# Shaping a minibinder against a Flavobacterium SUKH protein

The surface covered by the binder centred on several strands and connecting loops of a SUKH superfamily protein from Flavobacterium lacus. It mixed leucines and aromatic rings with charged side chains. The starting minibinder had 66 residues and three helices.

Target sequence: MRSFVLLRRLCGAGGIPLSEIEQLEQVWNNGNPFPIALRELLFLAGNSCYVLDYGWFDGCGQQMQVDARQWMTEEGMERTITRPFYIIEVRLLESFLMVYLDEGDNPYVRNVFLPHEDESSLGDLGWLYSTDRTLKNFIDSGIDDVKKGHNPF

Starting binder sequence: MPYTVKELLEIAKKNPEVAEELLKDLKRELIRFERMAKYSSMSEKAVEYYKSEYKEYIKEVEKIMQ

Co-folded model of the target and the binder:
Amino acid sequence: MRSFVLLRRLCGAGGIPLSEIEQLEQVWNNGNPFPIALRELLFLAGNSCYVLDYGWFDGCGQQMQVDARQWMTEEGMERTITRPFYIIEVRLLESFLMVYLDEGDNPYVRNVFLPHEDESSLGDLGWLYSTDRTLKNFIDSGIDDVKKGHNPF
Amino acid sequence: MPYTVKELLEIAKKNPEVAEELLKDLKRELIRFERMAKYSSMSEKAVEYYKSEYKEYIKEVEKIMQ
Repeated sequence: MRSFVLLRRLCGAGGIPLSEIEQLEQVWNNGNPFPIALRELLFLAGNSCYVLDYGWFDGCGQQMQVDARQWMTEEGMERTITRPFYIIEVRLLESFLMVYLDEGDNPYVRNVFLPHEDESSLGDLGWLYSTDRTLKNFIDSGIDDVKKGHNPF
Repeated sequence: MPYTVKELLEIAKKNPEVAEELLKDLKRELIRFERMAKYSSMSEKAVEYYKSEYKEYIKEVEKIMQ
């Protein structure tokens, strides 16, 4: 709670309205509510955020989901995610941060990599990794960095 | 549609402002990647692979900007 209040101050008017979040839940979670930590993130900072860099997207709403998932299909055909998930950031090196929607209220943040040209030369290189931080802890760490004057991006 | 790093490099060759922003982005992403990797399920081999890719792309952008 306290961290999300500070996130709102840092991001200004960067949240997604509740009615839009409910539409995202319909499309990406079969009408089931998102994890509470994800709902709070979207409501406070889904359109702009100081601790997640939405870069080339207008937030982490529907546009990011559709475009990034299409990119995954076109570039990462053998890398299929079968559990319901939500992308919170698209990063350089053709990678994503995402959360599973079936892990309870505060899911772990995971990093997914699309295939790279020469990665097969490295043998059995994985492509989906846990950051071992829950969404709340991941965001709180970024806020702490901003409080110290560091760039959290 | 997101751009790949290679596509951004091609744009950067023609556009100095894009090269400057891409360099800043790659350096930040490397730092953030290193922080995240400390507490991740990634093997040391995977960490070194992605770290080296960031570093090689940084060198490429620096070359474009010379």

Every structure and binding outcome described here, however believable, was computed rather than measured. At each step, a script made one or more substitutions in the running best, and the variant was compared with that design.

## The outer helices and the connecting loop

Step 1 combined p.Lys6Arg and p.Ala46Pro. Binder Lys6, in the first helix, had formed a salt bridge with target Glu117, while Ala46, in the third, rested on target Tyr129. The variant scored far below the starting design in the prediction, and no reliable bound arrangement emerged. Arginine preserves charge, whereas proline disrupts helical hydrogen bonding, making proline the likelier, though unconfirmed, cause.

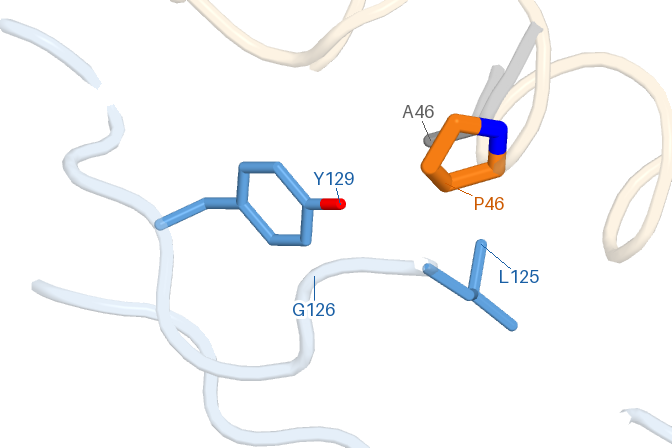
The p.Ala46Pro substitution near target Leu125, Gly126 and Tyr129, with the old side chain gray, the new one orange and target residues blue. Each close-up shows one of several predicted models, with close polar atoms joined by dashes; the description keeps to bonds found in a majority of the models.

Step 2 introduced p.Leu26Arg, p.Met42Leu and p.Tyr49Gln. Binder Leu26 had touched target Leu92, the loop residue Met42 had met target Phe113 and Tyr129, and Tyr49 had lain across target His116, Glu119, Leu122 and Leu125. A large predicted loss followed, leaving the binder's placement uncertain. Burying a charge beside leucine or removing a broad aromatic surface could each have been costly.

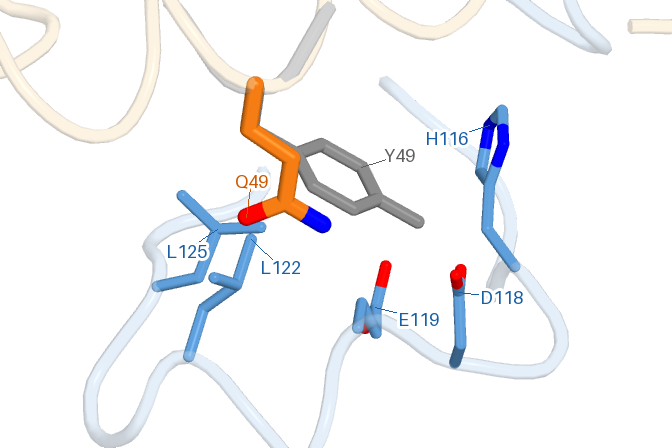
The p.Tyr49Gln substitution, overlaid on the earlier pose, near target His116, Glu119, Leu122 and Leu125.

Step 3 paired p.Met1Gly with p.Tyr39His. Binder Met1 had only grazed target Asp67, Trp71 and Glu74, and Tyr39, ending the second helix, had brushed target Thr131, Asp132 and Arg133. The pair outperformed the starting design in silico and became the running best. Both new residues made only faint contact. Elsewhere, binder Arg32 gained a hydrogen bond to the backbone of target Pro152, while binder Glu29 and Glu53 lost polar links to target Arg91 and His116, respectively. These shifts offered no clear explanation.

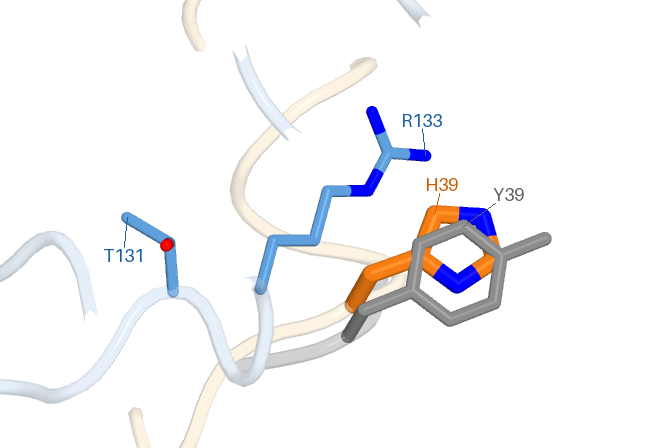
The p.Tyr39His substitution beside target Thr131 and Arg133.

Step 4 brought p.Leu22Met and p.Tyr50Met. Binder Leu22 had leaned on target Leu92, and Tyr50 on target Phe113 and His116. This variant came out far behind in the prediction, without a dependable docking position. Methionine is hydrophobic, but its flexible chain may have reproduced neither leucine's branched shape nor tyrosine's flat face.

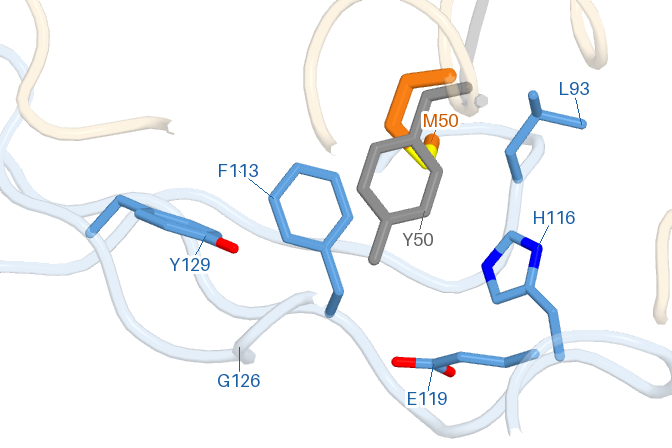
The p.Tyr50Met substitution among target Leu93, Phe113, His116 and Tyr129.

## The middle helix and its neighbours

Step 5 joined p.Tyr3Pro to p.Glu29Asp. Binder Tyr3 had contacted target Trp56, while Glu29 had lain against target Arg91 and Leu92 and hydrogen-bonded to the Leu92 backbone. The result was a predicted loss. Pro3 still reached Trp56, and Asp29 kept the backbone bond and added a salt bridge to Arg91. However, binder Thr4 left target Trp71 and binder Ala46 left target Tyr129, suggesting a less favourable overall seating.

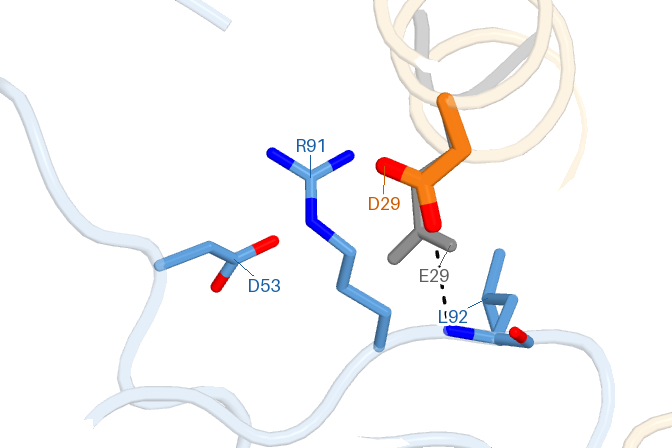
The p.Glu29Asp substitution near target Asp53, Arg91 and Leu92.

Step 6 comprised p.Val5Thr, p.Glu29Tyr and p.Tyr49His. Binder Val5 had nestled against target Leu92 and Leu93, with a backbone bond to target Glu94. Glu29 had bonded to the target's Leu92 backbone, and Tyr49 had covered target His116, Leu122 and Leu125 while bonding to the Glu117 backbone. The combination underperformed in silico. Thr5 added hydrogen bonds but lost Leu92, Tyr29 exchanged its backbone partner for target Asp53, and His49 retained only the leucines. The new polar contacts apparently did not repay what was lost.

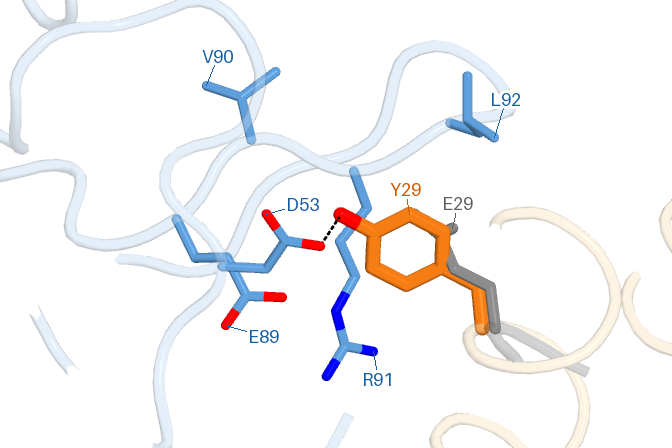
The p.Glu29Tyr substitution near target Asp53, Glu89, Arg91 and Leu92.

In step 7, p.Arg28Ser accompanied p.Arg32Glu. These binder arginines had formed salt bridges with target Asp53 and Glu89, respectively, and both touched target Phe153. The predicted loss was large, and the complex could not be modelled convincingly. Removing both positive charges and placing an acid near Glu89 probably spoiled the charge match.

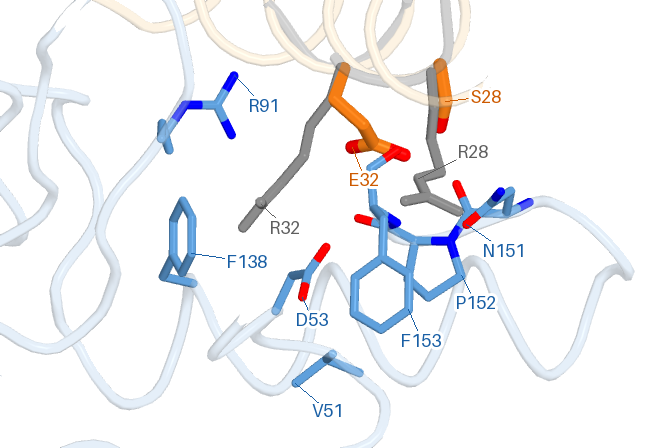
The p.Arg28Ser and p.Arg32Glu substitutions, overlaid on the earlier pose, near target Asp53, Arg91 and Phe153.

Step 8 altered the loop between the second and third helices with p.Ser41His and p.Met42Leu. Binder Ser41 had hydrogen-bonded to the backbone of target Ser130, and Met42 had contacted target Phe113 and Tyr129. In the prediction, the variant scored far below the running best and had no secure placement. A ring at 41 or a branched chain at 42 may have disturbed this close backbone approach.

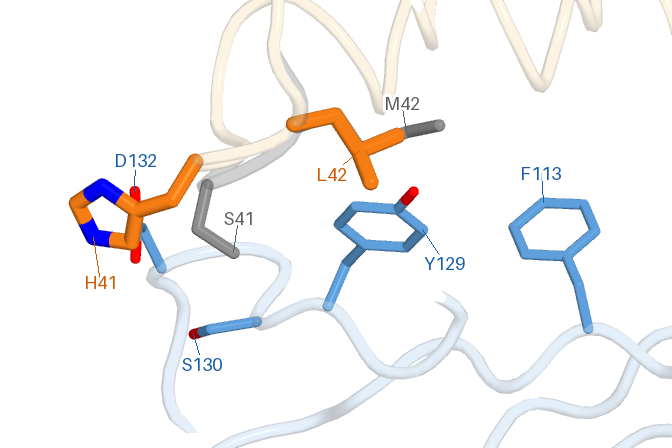
The p.Ser41His and p.Met42Leu substitutions, overlaid on the earlier pose, near target Phe113, Tyr129 and Ser130.

Step 9 made p.Leu22Tyr alone, replacing a binder leucine that had rested against target Leu92. It underperformed heavily in silico, yielding no trustworthy complex. Together with the earlier methionine variant, this suggested that the site depended on leucine's compact shape as well as its hydrophobicity.

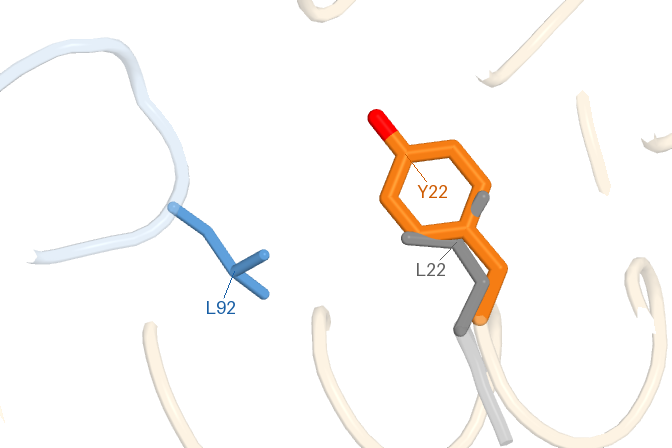
The p.Leu22Tyr substitution beside target Leu92.

Step 10 was p.Arg32Lys. Binder Arg32 had paired with target Glu89, touched target Phe153 and bonded to the target's Pro152 backbone, while sitting near the like charge of target Arg91. The variant came out ahead in the prediction and became the running best. Lys32 kept the salt bridge and lay against Arg91, giving up the other contacts. Binder Met36 shifted from target Phe138 towards Asn111 and Thr131, and binder Tyr50 reached target Leu93. A slimmer cation may have fitted better while still satisfying Glu89.

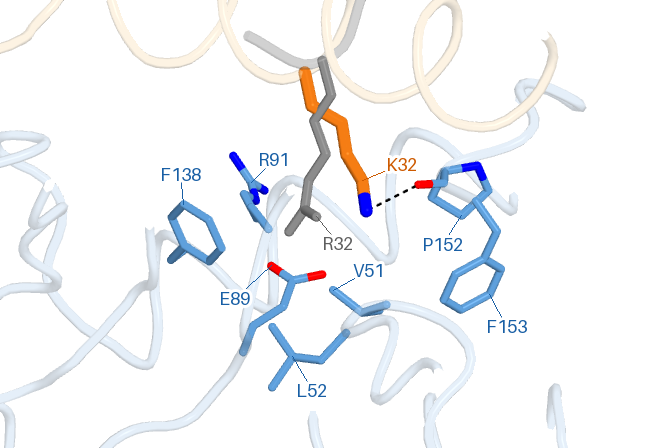
The p.Arg32Lys substitution among target Glu89, Arg91, Pro152 and Phe153.

Step 11 combined p.Val5Ala, p.Glu29Asp and p.Phe33Leu. Binder Val5 had contacted target Leu92 and Leu93, Glu29 had met target Arg91 and Leu92, and Phe33 had just skimmed target Phe113. A large predicted loss resulted, with the binding geometry unresolved. Shrinking the hydrophobic residues at 5 and 33 might have left gaps at the interface or within the binder.

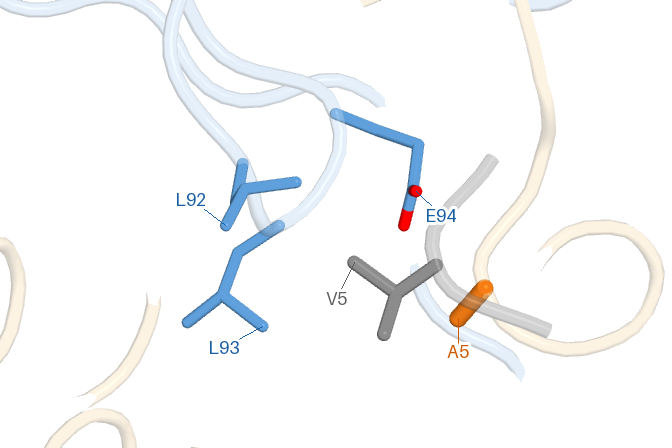
The p.Val5Ala substitution, overlaid on the earlier pose, near target Leu92, Leu93 and Glu94.

Step 12 introduced p.Arg28Lys where binder Arg28 had formed a salt bridge with target Asp53. The variant scored below the running best in silico. Yet Lys28 preserved the bridge and touched target Pro152 and Phe153, so the contacts did not explain the loss. Arginine's broader charged group may have suited Asp53 better, and the swap favoured at 32 did not transfer to 28.

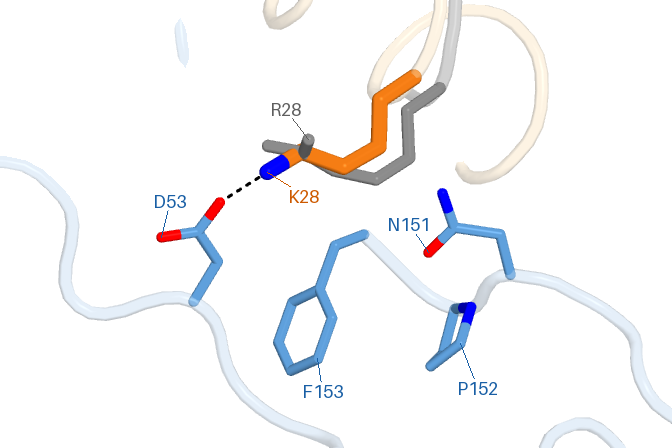
The p.Arg28Lys substitution near target Asp53, Pro152 and Phe153.

Step 13 coupled p.Leu26Lys with p.Ser41Tyr. Binder Leu26 had adjoined target Leu92, and Ser41 had bonded to the target's Ser130 backbone. The prediction put this variant far behind and gave it no credible docked position. It again placed a charge at 26 and a ring at 41, either of which could have been responsible.

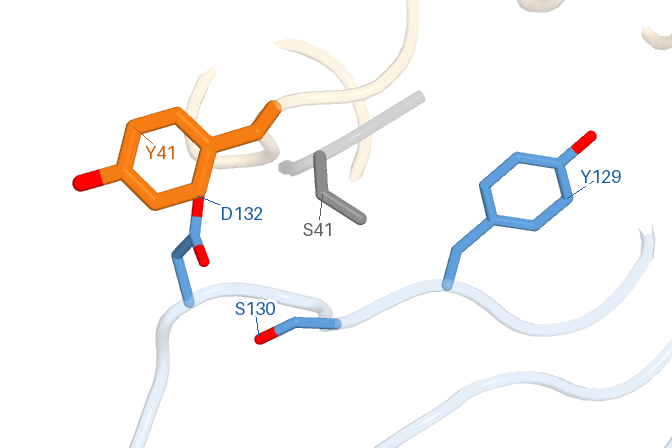
The p.Ser41Tyr substitution, overlaid on the earlier pose, near target Tyr129, Ser130 and Asp132.

Step 14 made only p.Leu26Trp, at the same binder contact with target Leu92. This too brought a large predicted loss and an uncertain pose. Tryptophan is uncharged, so charge could not account for every loss involving this position. Arginine, lysine and tryptophan all extend further than leucine, consistent with a snug hydrophobic site.

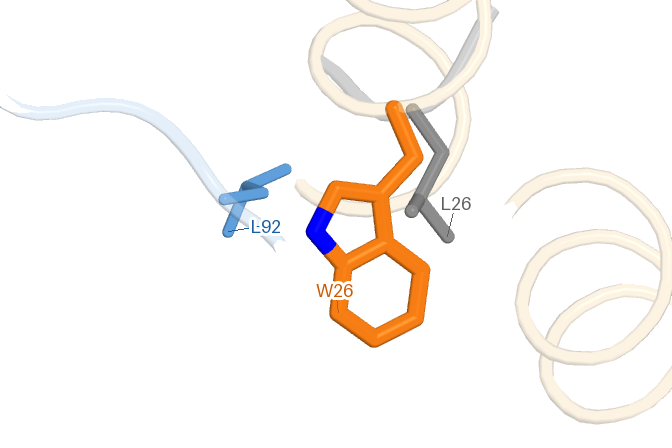
The p.Leu26Trp substitution, overlaid on the earlier pose, beside target Leu92.

## The aromatic patch and the polar margins

Step 15 introduced p.Pro2Met, p.Ser41Asp and p.Glu53Leu. Binder Pro2 had touched target Phe57 and Trp71, Ser41 had bonded to target Ser130, and Glu53 had lain on target Leu93, near the like charge of target Asp118. The trio outperformed the running best in silico and replaced it.

Met2 kept both aromatic partners and also reached target Asp67, Ala68 and Val90. Asp41 preserved the backbone bonds and settled against target Tyr129, while Leu53 covered target Leu93 and His116 without the charge conflict. Binder His39 also gained a backbone bond to target Asp132. Fuller packing and reduced repulsion were plausible reasons, although no substitution could be credited separately.

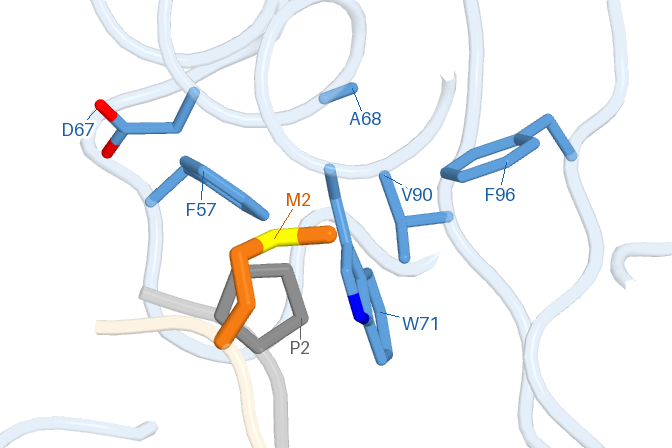
The p.Pro2Met substitution among target Phe57, Asp67, Ala68, Trp71 and Val90.

Step 16 comprised p.Thr4Pro, p.Asn15Asp and p.Asp25Ser. Binder Thr4 had contacted target Trp71 and Glu94, Asn15 had lacked a steady partner, and Asp25 had paired with target Arg8 while near target Asp53. The variant came out behind in the prediction. Pro4 retained only Trp71, Asp15 remained unengaged, and Ser25 lost the salt bridge. Binder Val5 also lost target Leu93 and its backbone bond to Glu94, and binder Lys6 lost its bridge to target Glu117, hinting that proline had displaced the start of the first helix.

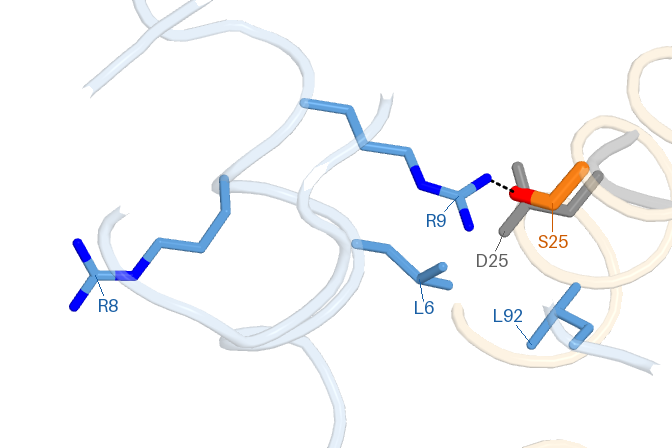
The p.Asp25Ser substitution near target Leu6, Arg8, Arg9 and Leu92.

Step 17 paired p.His39Lys with p.Leu53Asn. Binder His39 had packed against and hydrogen-bonded to target Asp132 and Arg133, and Leu53 had covered target Leu93 and His116. The pair underperformed in silico. Lys39 lost those contacts and brought a positive charge near Arg133, while Asn53 scarcely reached its neighbours. Both repulsion and poorer hydrophobic coverage may have contributed.

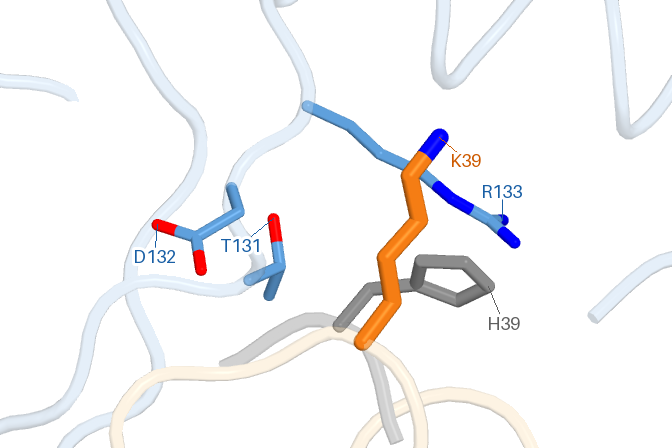
The p.His39Lys substitution near target Thr131, Asp132 and Arg133.

Step 18 made p.Glu29Asp by itself. Binder Glu29 had touched target Arg91 and Leu92 and bonded to the latter's backbone. The prediction was essentially level, and the running best was retained. Asp29 lost Arg91 but preserved both interactions with Leu92. This tolerance suggested that the accompanying substitutions had caused the losses in steps 5 and 11, although those had different backgrounds.

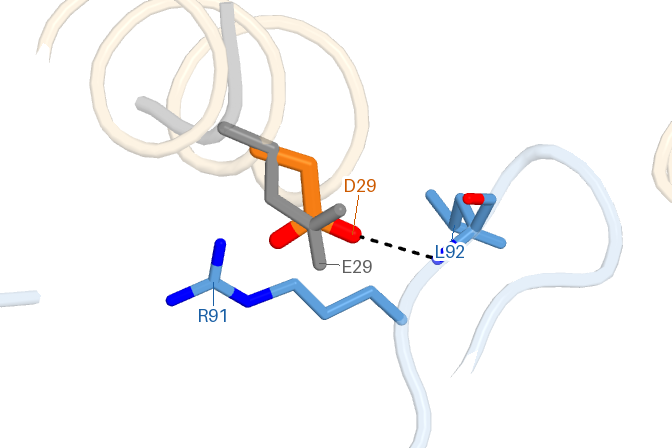
The p.Glu29Asp substitution beside target Arg91 and Leu92.

Step 19 combined p.Glu29Tyr and p.His39Glu. Binder Glu29 had bonded to the target's Leu92 backbone, and His39 had engaged target Asp132 and Arg133. The variant scored far below the running best in the prediction. Glu39 formed a salt bridge with Arg133, but Tyr29 again traded the backbone bond for one to target Asp53. Binder Thr4 and Val5 lost their hold on target Glu94, and Val5 also left target Leu93. The bulky tyrosine may have pushed this region apart, though its effect was never isolated.

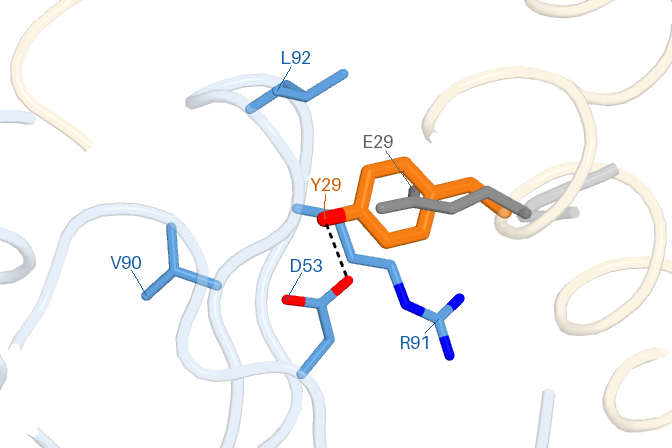
The p.Glu29Tyr substitution near target Asp53, Val90, Arg91 and Leu92.

## The interface as a whole

The best design came from step 15 and carried p.Met1Gly, p.Pro2Met, p.Arg32Lys, p.Tyr39His, p.Ser41Asp and p.Glu53Leu. It far outperformed the starting design in silico, with a confidently modelled interface.

Final binder sequence: GMYTVKELLEIAKKNPEVAEELLKDLKRELIKFERMAKHSDMSEKAVEYYKSLYKEYIKEVEKIMQ

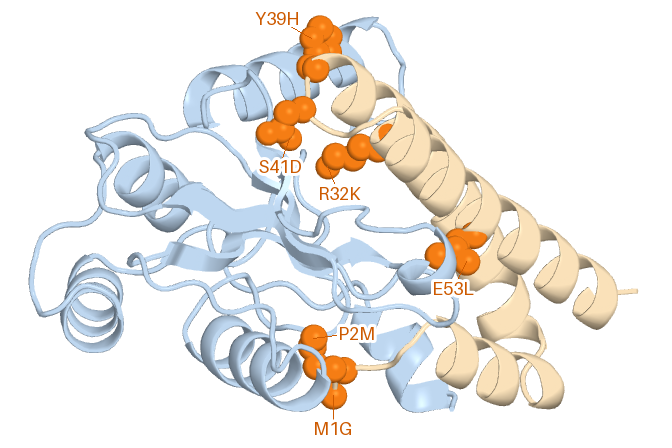
The final complex, with the target pale blue, the binder pale orange and the side chains that differ from the start shown as orange spheres.

The predictions favoured close hydrophobic packing around target Leu92 and Leu93, supplied by binder Val5, Leu22, Leu26 and Leu53 and the tyrosines at 50, 54 and 57. The clearest evidence concerned positions 22 and 26, where a large aromatic alone was enough for a heavy predicted loss. On the flanks, the favoured design placed Met2 against target Phe57 and Trp71, Met42 against target Tyr129, and Tyr49 across target His116, Leu122 and Leu125.

Among polar contacts, the predictions preferred binder arginine at 28, facing target Asp53, and lysine at 32, facing target Glu89. Either acid served at 29 to bond with the target's Leu92 backbone. With support only from combined substitutions, they also favoured binder Asp25 opposite target Arg8, histidine at 39 beside target Asp132 and Arg133, and a small polar residue at 41 against the target's Ser130 backbone.

The changes to avoid, judged mostly in combination, were long or charged side chains at 26, rings at 29 or 41, charge reversal at 32, and proline at 3, 4 or 46. Above all, the predictions favoured preserving the fit around the target's Leu92 to Glu94 segment, since a new salt bridge elsewhere did not make up for loosening it.